# Helices, Strand and Loops: Binder Design Against a Phosphopantetheinyl Transferase

The target is a 4'-phosphopantetheinyl transferase family protein from unclassified *Streptomyces*.

Target sequence: MRIGVDIEQVRPVDLNALASAVLSEAERDYLVDIEPYLRQAAFMRCWTRKEAVVKASGIGIEAILWQIDVQPWEPRAVVEHRVVGCPTAIWAIRDLPAGPGCSASLALPAEAQPLLDFGRDRGTPSPTDTTVAQEATQWRPPPRVQVRTARPTA

Starting binder, 65 residues: QYYEPVPEDDKDESDILFIALKEMAKKMKKYKDPEGKKQMKAMIDHFAPYLTEEMVKELNEILEQ

The two are predicted to dock like this:
């Protein structure tokens, strides 16, 4: 089974210079919609999620990061990333609790997703997670137009 | 290391978690940033209940080298 992991310190980066090369359209929309002081951490979350998938898939430096949508607004992501010679194309991603100064992400094949449940559902809610919950769970992307409904439907 | 080992599909949660933490600990050791090491230590402690004592010992040794 292939896995990938990445950890990075959150630090100021030039988001205007990096966004088009690193972020999908939906990820850029998310960063614009959140408070400015959160954007460096959200960018780094995208970065570590993408790096984890890239490492797991084995594509190396040929990765086109903006094509790998990692859904930073979700506590977990399921990502399609198809690489020639890799039997897995659907990856499950979980962020690891690295604190506000770091971002860490783990990727593994989607069929192994139950293995991402470590540290969950042991029966004890975490009363100290309020800040994280406010940051992560409030945003949702606009509904994506999937097929032929680009026109207003309602 | 992380580029080589797709652990075979016979691994459990503890093995996968240990491999991931070890790679991150090696990376944070190279940073030599006290804040990064502190955060890595906290993450090891958070996941310690899902690891063997020997795994936790090895992770902490990596951070201190």
């Amino acid at each position: 089974m292939r896995i990938g992991v990445d950890i990075e310190q959150v630090r100021p980066v030039d988001l205007n210079a990096l966004a088009s090369a690193v972020l999908s359209e939906a990820e850029r929309d998310y960063l614009v919609d959140i408070e400015p002081y959160l954007r460096q951490a959200a960018f780094m979350r995208c970065w570590t999620r993408k790096e984890a998938v890239v490492k797991a898939s084995g594509i190396g430096i040929e990765a086109i990061l903006w094509q790998i949508d990692v859904q930073p607004w979700e506590p977990r992501a399921v990502v399609e990333h198809r690489v020639v010679g890799c039997p897995t194309a659907i990856w499950a991603i979980r962020d690891l609790p690295a604190g506000p100064g770091c971002s860490a992400s783990l990727a593994l094949p989607a069929e192994a997703q139950p293995l991402l449940d470590f540290g969950r559902d042991r029966g004890t809610p975490s009363p100290t997670d309020t800040t994280v919950a406010q940051e992560a769970t409030q945003w949702r992307p606009p509904p994506r137009v999937q097929v032929r409904t680009a026109r207003p439907t309602a | 290391q992380y580029y080589e080992p797709v652990p075979e599909d016979d691994k459990d949660e503890s093995d996968i978690l240990f491999i991931a933490l070890k790679e991150m600990a090696k990376k944070m050791k190279k940073y030599k940033d006290p804040e990064g090491k502190k955060q890595m230590k906290a993450m090891i402690d958070h996941f310690a209940p899902y690891l063997t004592e020997e795994m936790v010992k090895e992770l902490n040794e990596i951070l201190e080298q």

All structures and binding outcomes here are computed, not measured at the bench.

## Two helices and the target's acidic edge

The first step combines E8→Q/F47→E. Binder E8, in a loop, has no steady target contact; F47, on helix 2, packs against target L96, P97 and F118. The pair is predicted to bind more weakly, so the starting design remains the incumbent. The variant has no reliably modelled pose, but a likely reason is that E47 brings charge to a largely nonpolar patch.

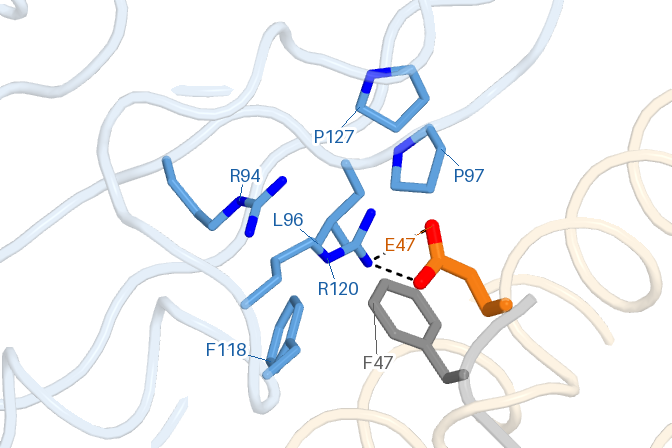
Close-up of F47→E, with the old side chain gray, the new one orange and target residues, including L96, P97 and F118, blue. Each close-up shows one of several predicted models, with close polar atoms joined by dashes; some don't hold up in repeat predictions, and the text doesn't count them.

Next comes E13→D/K27→R, both on helix 1. E13 packs on target L115. K27 forms salt bridges with target D6 and E8, hydrogen-bonds to the backbone of I7 and packs on it, though target K55 brings a like charge close by. Predicted binding is reduced, and the incumbent stays. Both mutations preserve charge, so side-chain size or shape may matter here, but the model offers no trustworthy new contacts to check.

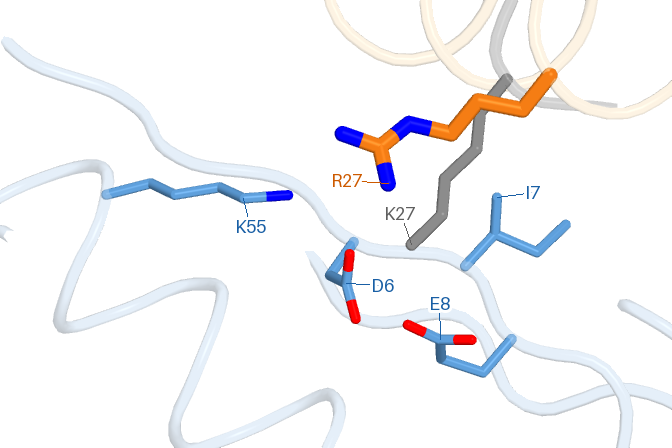
Close-up of K27→R, laid onto the earlier design's pose, near target D6, I7, E8 and K55.

The third step is D9→E/D12→S/E23→R. D9 has no steady contact, D12 only grazes target L115, and E23, on helix 1, packs on target V5. Together they are expected to hurt binding badly; none is kept. E23→R reverses a charge at the interface, a plausible contributor, but the new placement is uncertain and the three effects cannot be separated.

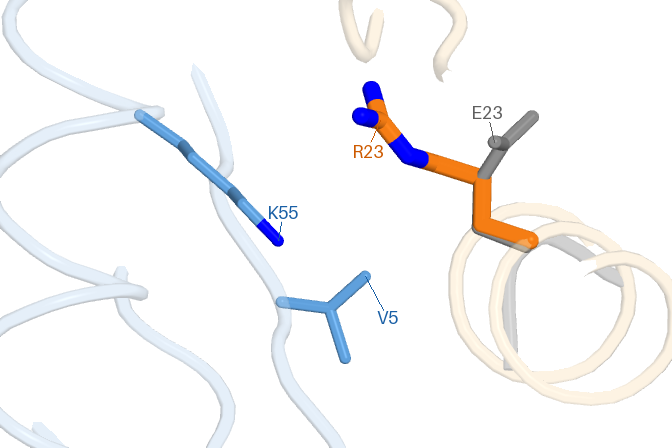
Close-up of E23→R, laid onto the earlier design's pose, near target V5 and K55.

Now take E8→S/L17→F/K27→A. Position 8 still lacks a target contact, L17 packs on target F118, and K27 holds the salt bridges to D6 and E8. This variant is predicted to bind far more weakly, and the incumbent is unchanged. No new contacts can be read with confidence. A likely factor is that A27 has no positive charge to offer the two target acids.

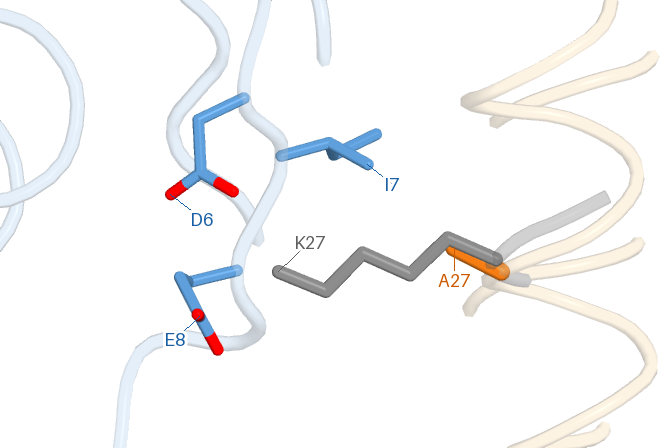
Close-up of K27→A, laid onto the earlier design's pose, near target D6, I7 and E8.

## Helix faces over the target's strands

A single mutation follows: M24→Q. On helix 1, M24 packs on target V5, I7 and L96. The change is expected to hurt predicted binding severely, and M24 stays. Because nothing else changes, the loss belongs to this position. Glutamine is similar in length but polar, which probably suits these nonpolar neighbors poorly, although its modelled pose is unreliable.

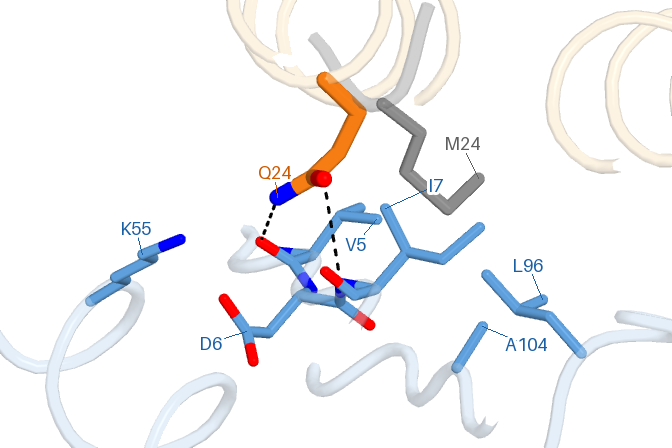
Close-up of M24→Q among target residues including V5, I7 and L96.

The following step joins E8→K/A20→T/Q39→R/Y50→E. E8 touches nothing steadily; A20 packs on target V5, Q39 on G101 and C102, and Y50 on G119 and R122. Predicted binding is greatly reduced, leaving the incumbent in place. The new pose is not dependable. Losing the aromatic ring at position 50 may contribute, but four mutations share the result.

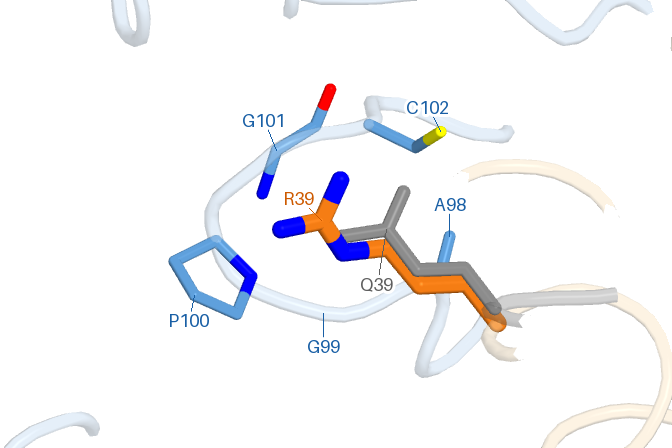
Close-up of Q39→R, laid onto the earlier design's pose, near target residues including A98, G101 and C102.

Consider A20→V/Q39→S/M43→I. A20 and Q39 have the contacts just described, while M43, on helix 2, packs on target L96 and A98. The trio is predicted to bind far more weakly, so all three are dropped. I43 remains nonpolar, so greasiness alone does not secure a good result; its different shape may matter, but the contacts cannot be resolved.

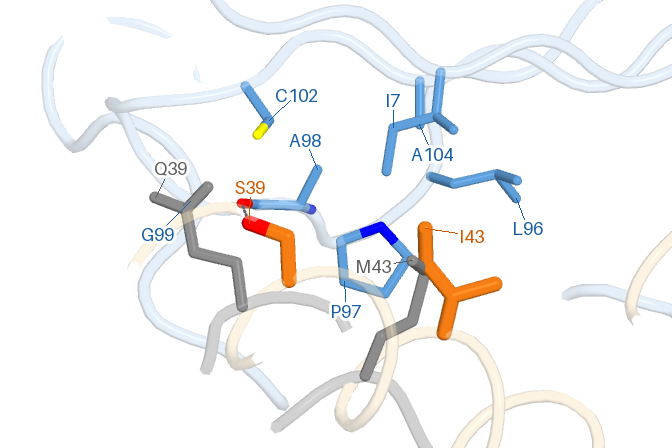
Close-up of Q39→S and M43→I near target residues including L96, A98 and C102.

## The first strand and helix 2

E4→I is another lone mutation. E4 lies on the binder's first strand and has no steady target contact. The variant is predicted to bind far more tightly and becomes the incumbent, carrying I4 forward. I4 now shares a backbone hydrogen bond with target I3 and packs on I3 and V5. Nearby, Y3 and V6 gain backbone hydrogen bonds with K55 and M1, and Y3 packs on A56, while A20 loses V5. A nonpolar side chain plausibly suits I3 and V5 better than a charged one.

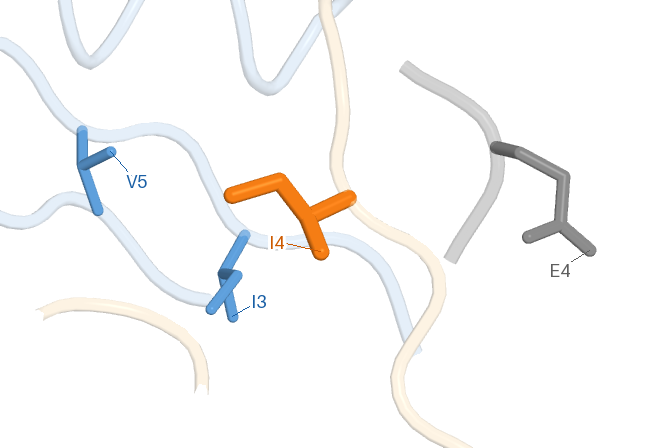
Close-up of E4→I, with the old binder laid onto the new pose, near target I3 and V5.

From this incumbent, the next step makes Q39→A/H46→E. Q39 now hydrogen-bonds to target Q9 and packs on C102; H46 packs on P97. Predicted binding is improved, and both mutations are kept. A39 packs on A98 and C102, and E46 still packs on P97. M43 gains P97, while F47 loses L96. The small, nonpolar A39 may suit A98 and C102, but the two mutations' effects are not isolated.

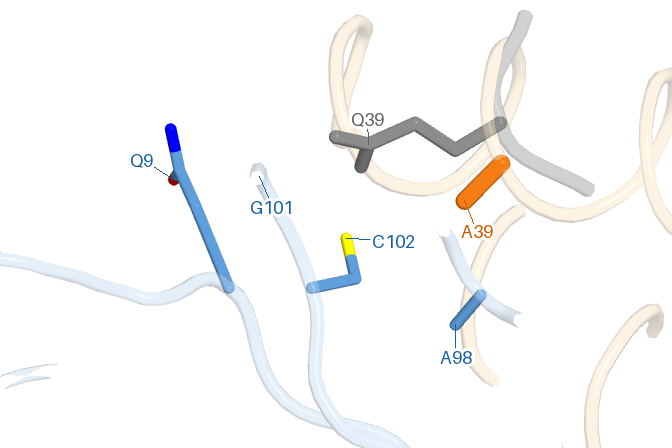
Close-up of Q39→A near target Q9, A98, G101 and C102.

Then P5→E/Y31→E/G36→M. P5 grazes target M1, Y31 has no steady contact, and G36 grazes C102. The combination is expected to help, and all three residues enter the incumbent. M36 now packs on target I7 and E8; E5 lightly touches M1 and R2. E31, however, sits near target E8, a like-charge pairing. E13 shifts from L115 and F118 to L116 and D117, with a hydrogen bond to D117's backbone, and A20 loses L106. The added bulk of M36 is one plausible benefit.

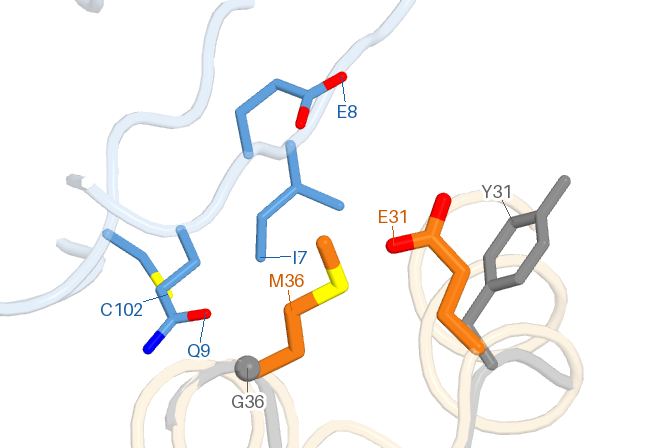
Close-up of G36→M and Y31→E, with the old binder laid onto the new pose, near target I7, E8, Q9 and C102.

## Loop, helix 1 and the target's 115–118 segment

Y2→F/M24→K/E46→I is tried next. Y2 packs on target K55, M24 on V5, I7 and L96, and E46 on P97 while salt-bridging R122. This version is predicted to bind far more weakly; the incumbent keeps all three original residues. The model does not settle on a pose. Charge at position 24 is a likely problem in its nonpolar surroundings, though the other mutations may contribute.

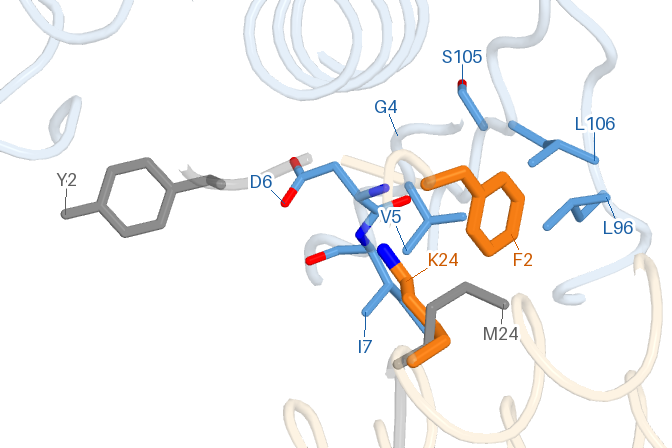
Close-up of M24→K and Y2→F, laid onto the earlier design's pose, near target residues including V5, I7 and L96.

D10→M/L59→I changes a loop residue and one on helix 3, neither in steady contact with the target. Predicted binding is greatly reduced, and neither mutation is adopted. Both new residues still make no steady contact. Elsewhere, Y2 gains G60 and E13 gains F118, but K11 loses L115, K27 its packing on I7, and Y50 D117. These shifts do not clearly explain so large a loss.

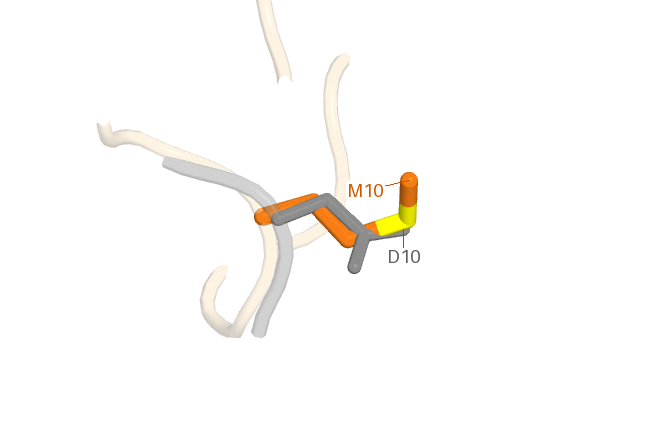
Close-up of D10→M, with no target residue close enough to be drawn.

K11→V/E13→H/E35→F/A39→I alters four contacting positions. K11 packs on target M1 and L115; E13 packs on L116 and D117 and hydrogen-bonds to the backbones of D117 and F118; E35 packs on Q9; A39 packs on A98 and C102. The set is expected to hurt strongly, so the incumbent holds. V11 only grazes its old partners, and H13 moves to L115 and F118 without the backbone hydrogen bonds. F35 and I39 keep their contacts. Losing E13's polar contacts may matter, but no single cause is isolated.

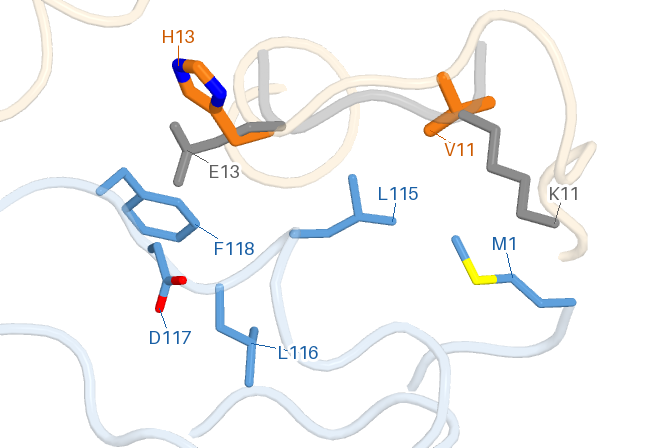
Close-up of E13→H and K11→V near target M1, L115, L116, D117 and F118.

## The middle and far end of helix 2

M43→F/Y50→F puts two phenylalanines on helix 2. M43 now packs on target L96, P97, A98 and A104; Y50 packs on D117 and F118. The pair is predicted to bind far more weakly and is not carried forward. F43 loses A104, F50 has no steady contact, and A39 loses both A98 and C102. The bulkier ring at position 43 may disturb the local fit, though the F50 change is inseparable from it.

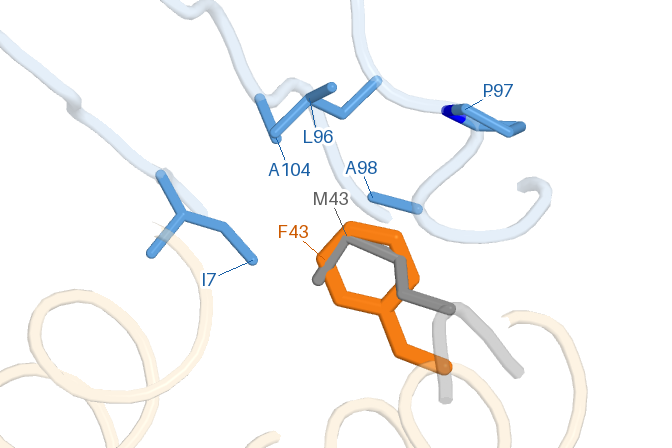
Close-up of M43→F near target I7, L96, P97, A98 and A104.

With E23→K/D33→N/M43→A, the starting contacts are E23 on target V5, D33 grazing Q9, and M43 on its four partners. Predicted binding falls far below that of the incumbent, which is retained. K23 keeps V5, and N33 gains a hydrogen bond to Q9, but A43 barely reaches P97. Alanine is probably too small to replace methionine's packing, although the other mutations cloud the verdict.

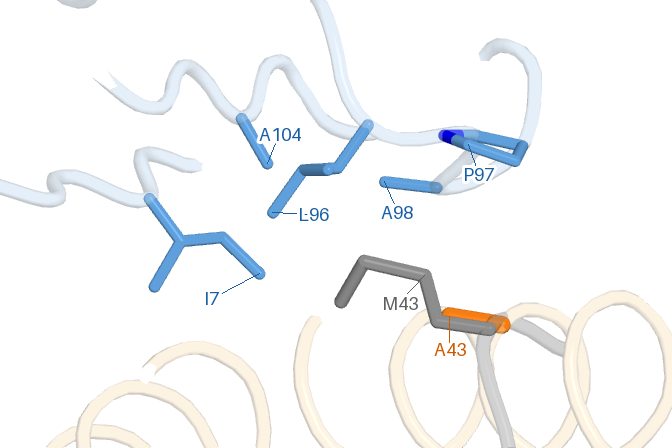
Close-up of M43→A near target I7, L96, P97, A98 and A104.

K11→Q/E23→D/A39→V returns to three familiar positions: K11 on target M1 and L115, E23 on V5, and A39 on A98 and C102. It is expected to hurt predicted binding greatly, and the original residues stay. Q11 loses L115 and D23 only skims V5, while V39 keeps both partners. The shorter D23 may reach V5 less well, but the blame cannot be assigned.

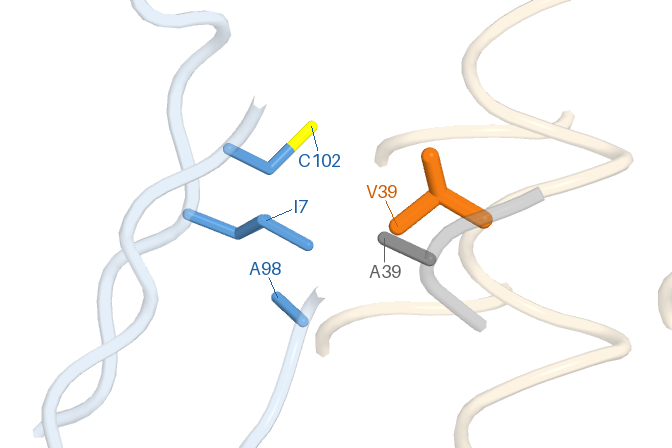
Close-up of A39→V near target I7, A98 and C102.

A42→G stands alone. A42, on helix 2, just brushes target P97. Predicted binding is essentially unchanged, and the incumbent stays as it is. G42 makes no steady contact, and Y50 loses its packing on D117. The original touch is so slight that removing it plausibly costs little.

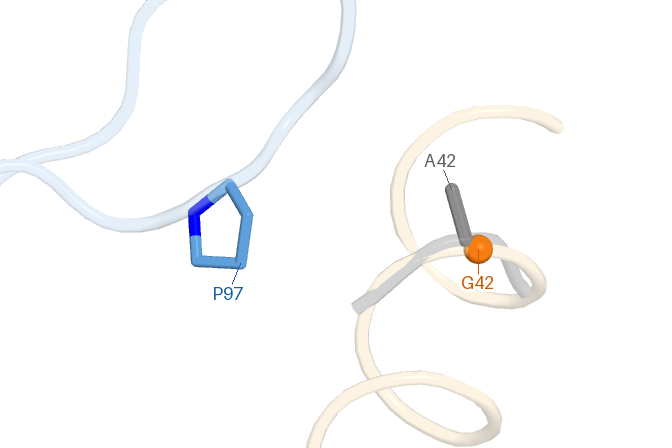
Close-up of A42→G near target P97.

## Helix 1, the turn and the strand

The next step combines D15→G/M24→L/D33→N/I44→V. D15 and I44 have no steady target contact; M24 packs on V5, I7 and L96, and D33 grazes Q9. The four together are predicted to bind more tightly and form the new incumbent. L24 packs on V5, D6 and I7 but gives up L96; N33 hydrogen-bonds to Q9. Leucine keeps position 24 nonpolar, a plausible advantage, but the gain cannot be credited to it alone.

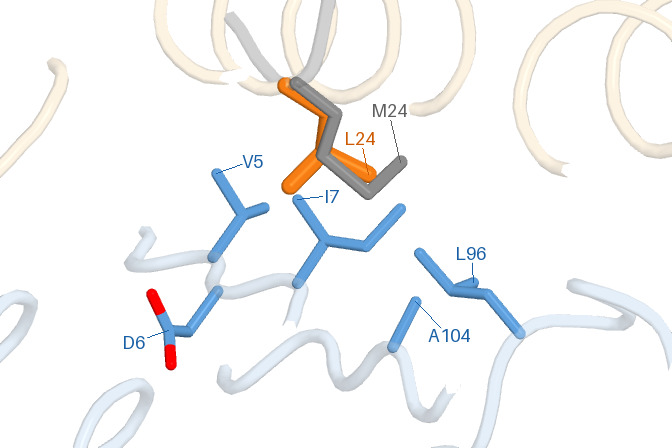
Close-up of M24→L near target V5, D6, I7, L96 and A104.

Finally, I4→W/M36→Y/Y50→W adds aromatic bulk. I4 bonds through its backbone to target I3 and packs on it, M36 packs on I7 and E8, and Y50 on F118. Predicted binding is reduced, so the incumbent survives. W4 keeps its contacts; Y36 adds a hydrogen bond to I7's backbone and packing on Q9 and C102; W50 hydrogen-bonds to F118's backbone and also packs on P127. K11 loses L115, but the contacts gained and lost do not explain the result.

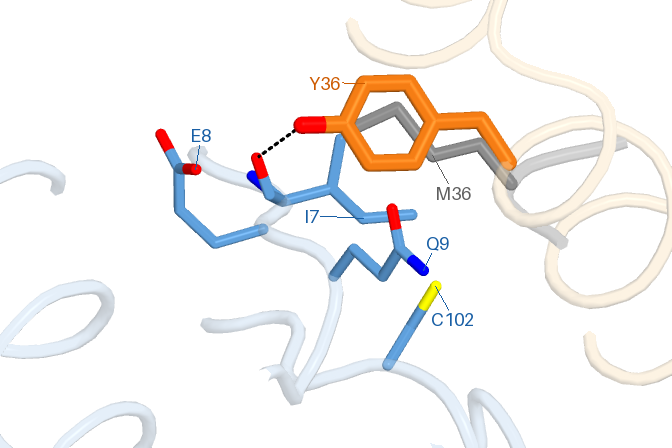
Close-up of M36→Y near target I7, E8, Q9 and C102.

## The whole complex

The overall best design is therefore the incumbent carrying I4, E5, G15, L24, E31, N33, M36, A39, V44 and E46. It is predicted to bind far more tightly than the starting design.

Best binder sequence: QYYIEVPEDDKDESGILFIALKELAKKMKKEKNPEMKKAMKAMVDEFAPYLTEEMVKELNEILEQ

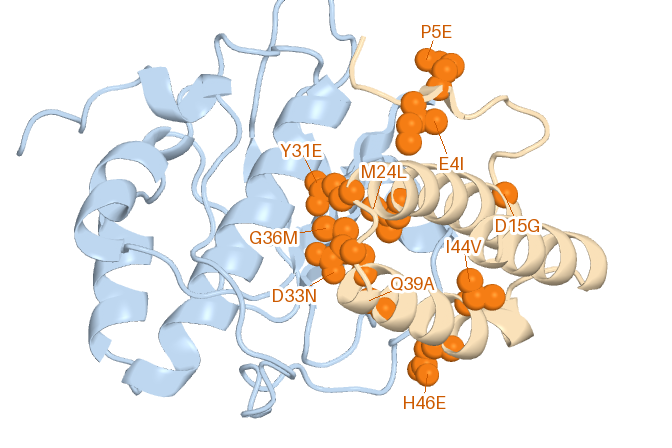
The whole complex, with the target pale blue, the binder pale orange and side chains that differ from the start shown as orange spheres.

## What this target wants from a binder

The predictions favor a nonpolar residue at strand position 4, facing target I3, with backbone hydrogen bonding alongside it. The isolated E4→I step supports this most clearly; greater bulk there has no demonstrated benefit.

On helix 1, position 24 needs a nonpolar side chain against V5 and I7. Methionine and leucine both appear in incumbents, while glutamine alone brings a large predicted loss. At position 27, lysine suits target D6 and E8; arginine and alanine appear only in weaker combinations. E13 is also worth retaining for its contacts around L116 to F118.

On helix 2, the predictions favor small A39 near A98 and C102, flexible, nonpolar M43 near L96 to A98 and A104, and nonpolar F47 near L96, P97 and F118. M36 adds packing on I7 and E8, while E46 can pair with R122. These preferences are tentative because their tests combine mutations.

Avoid charge or polarity in the nonpolar patches, and do not assume that more bulk or more contacts means stronger predicted binding. Even residues away from the target deserve caution: D10→M/L59→I is predicted to be costly without touching it.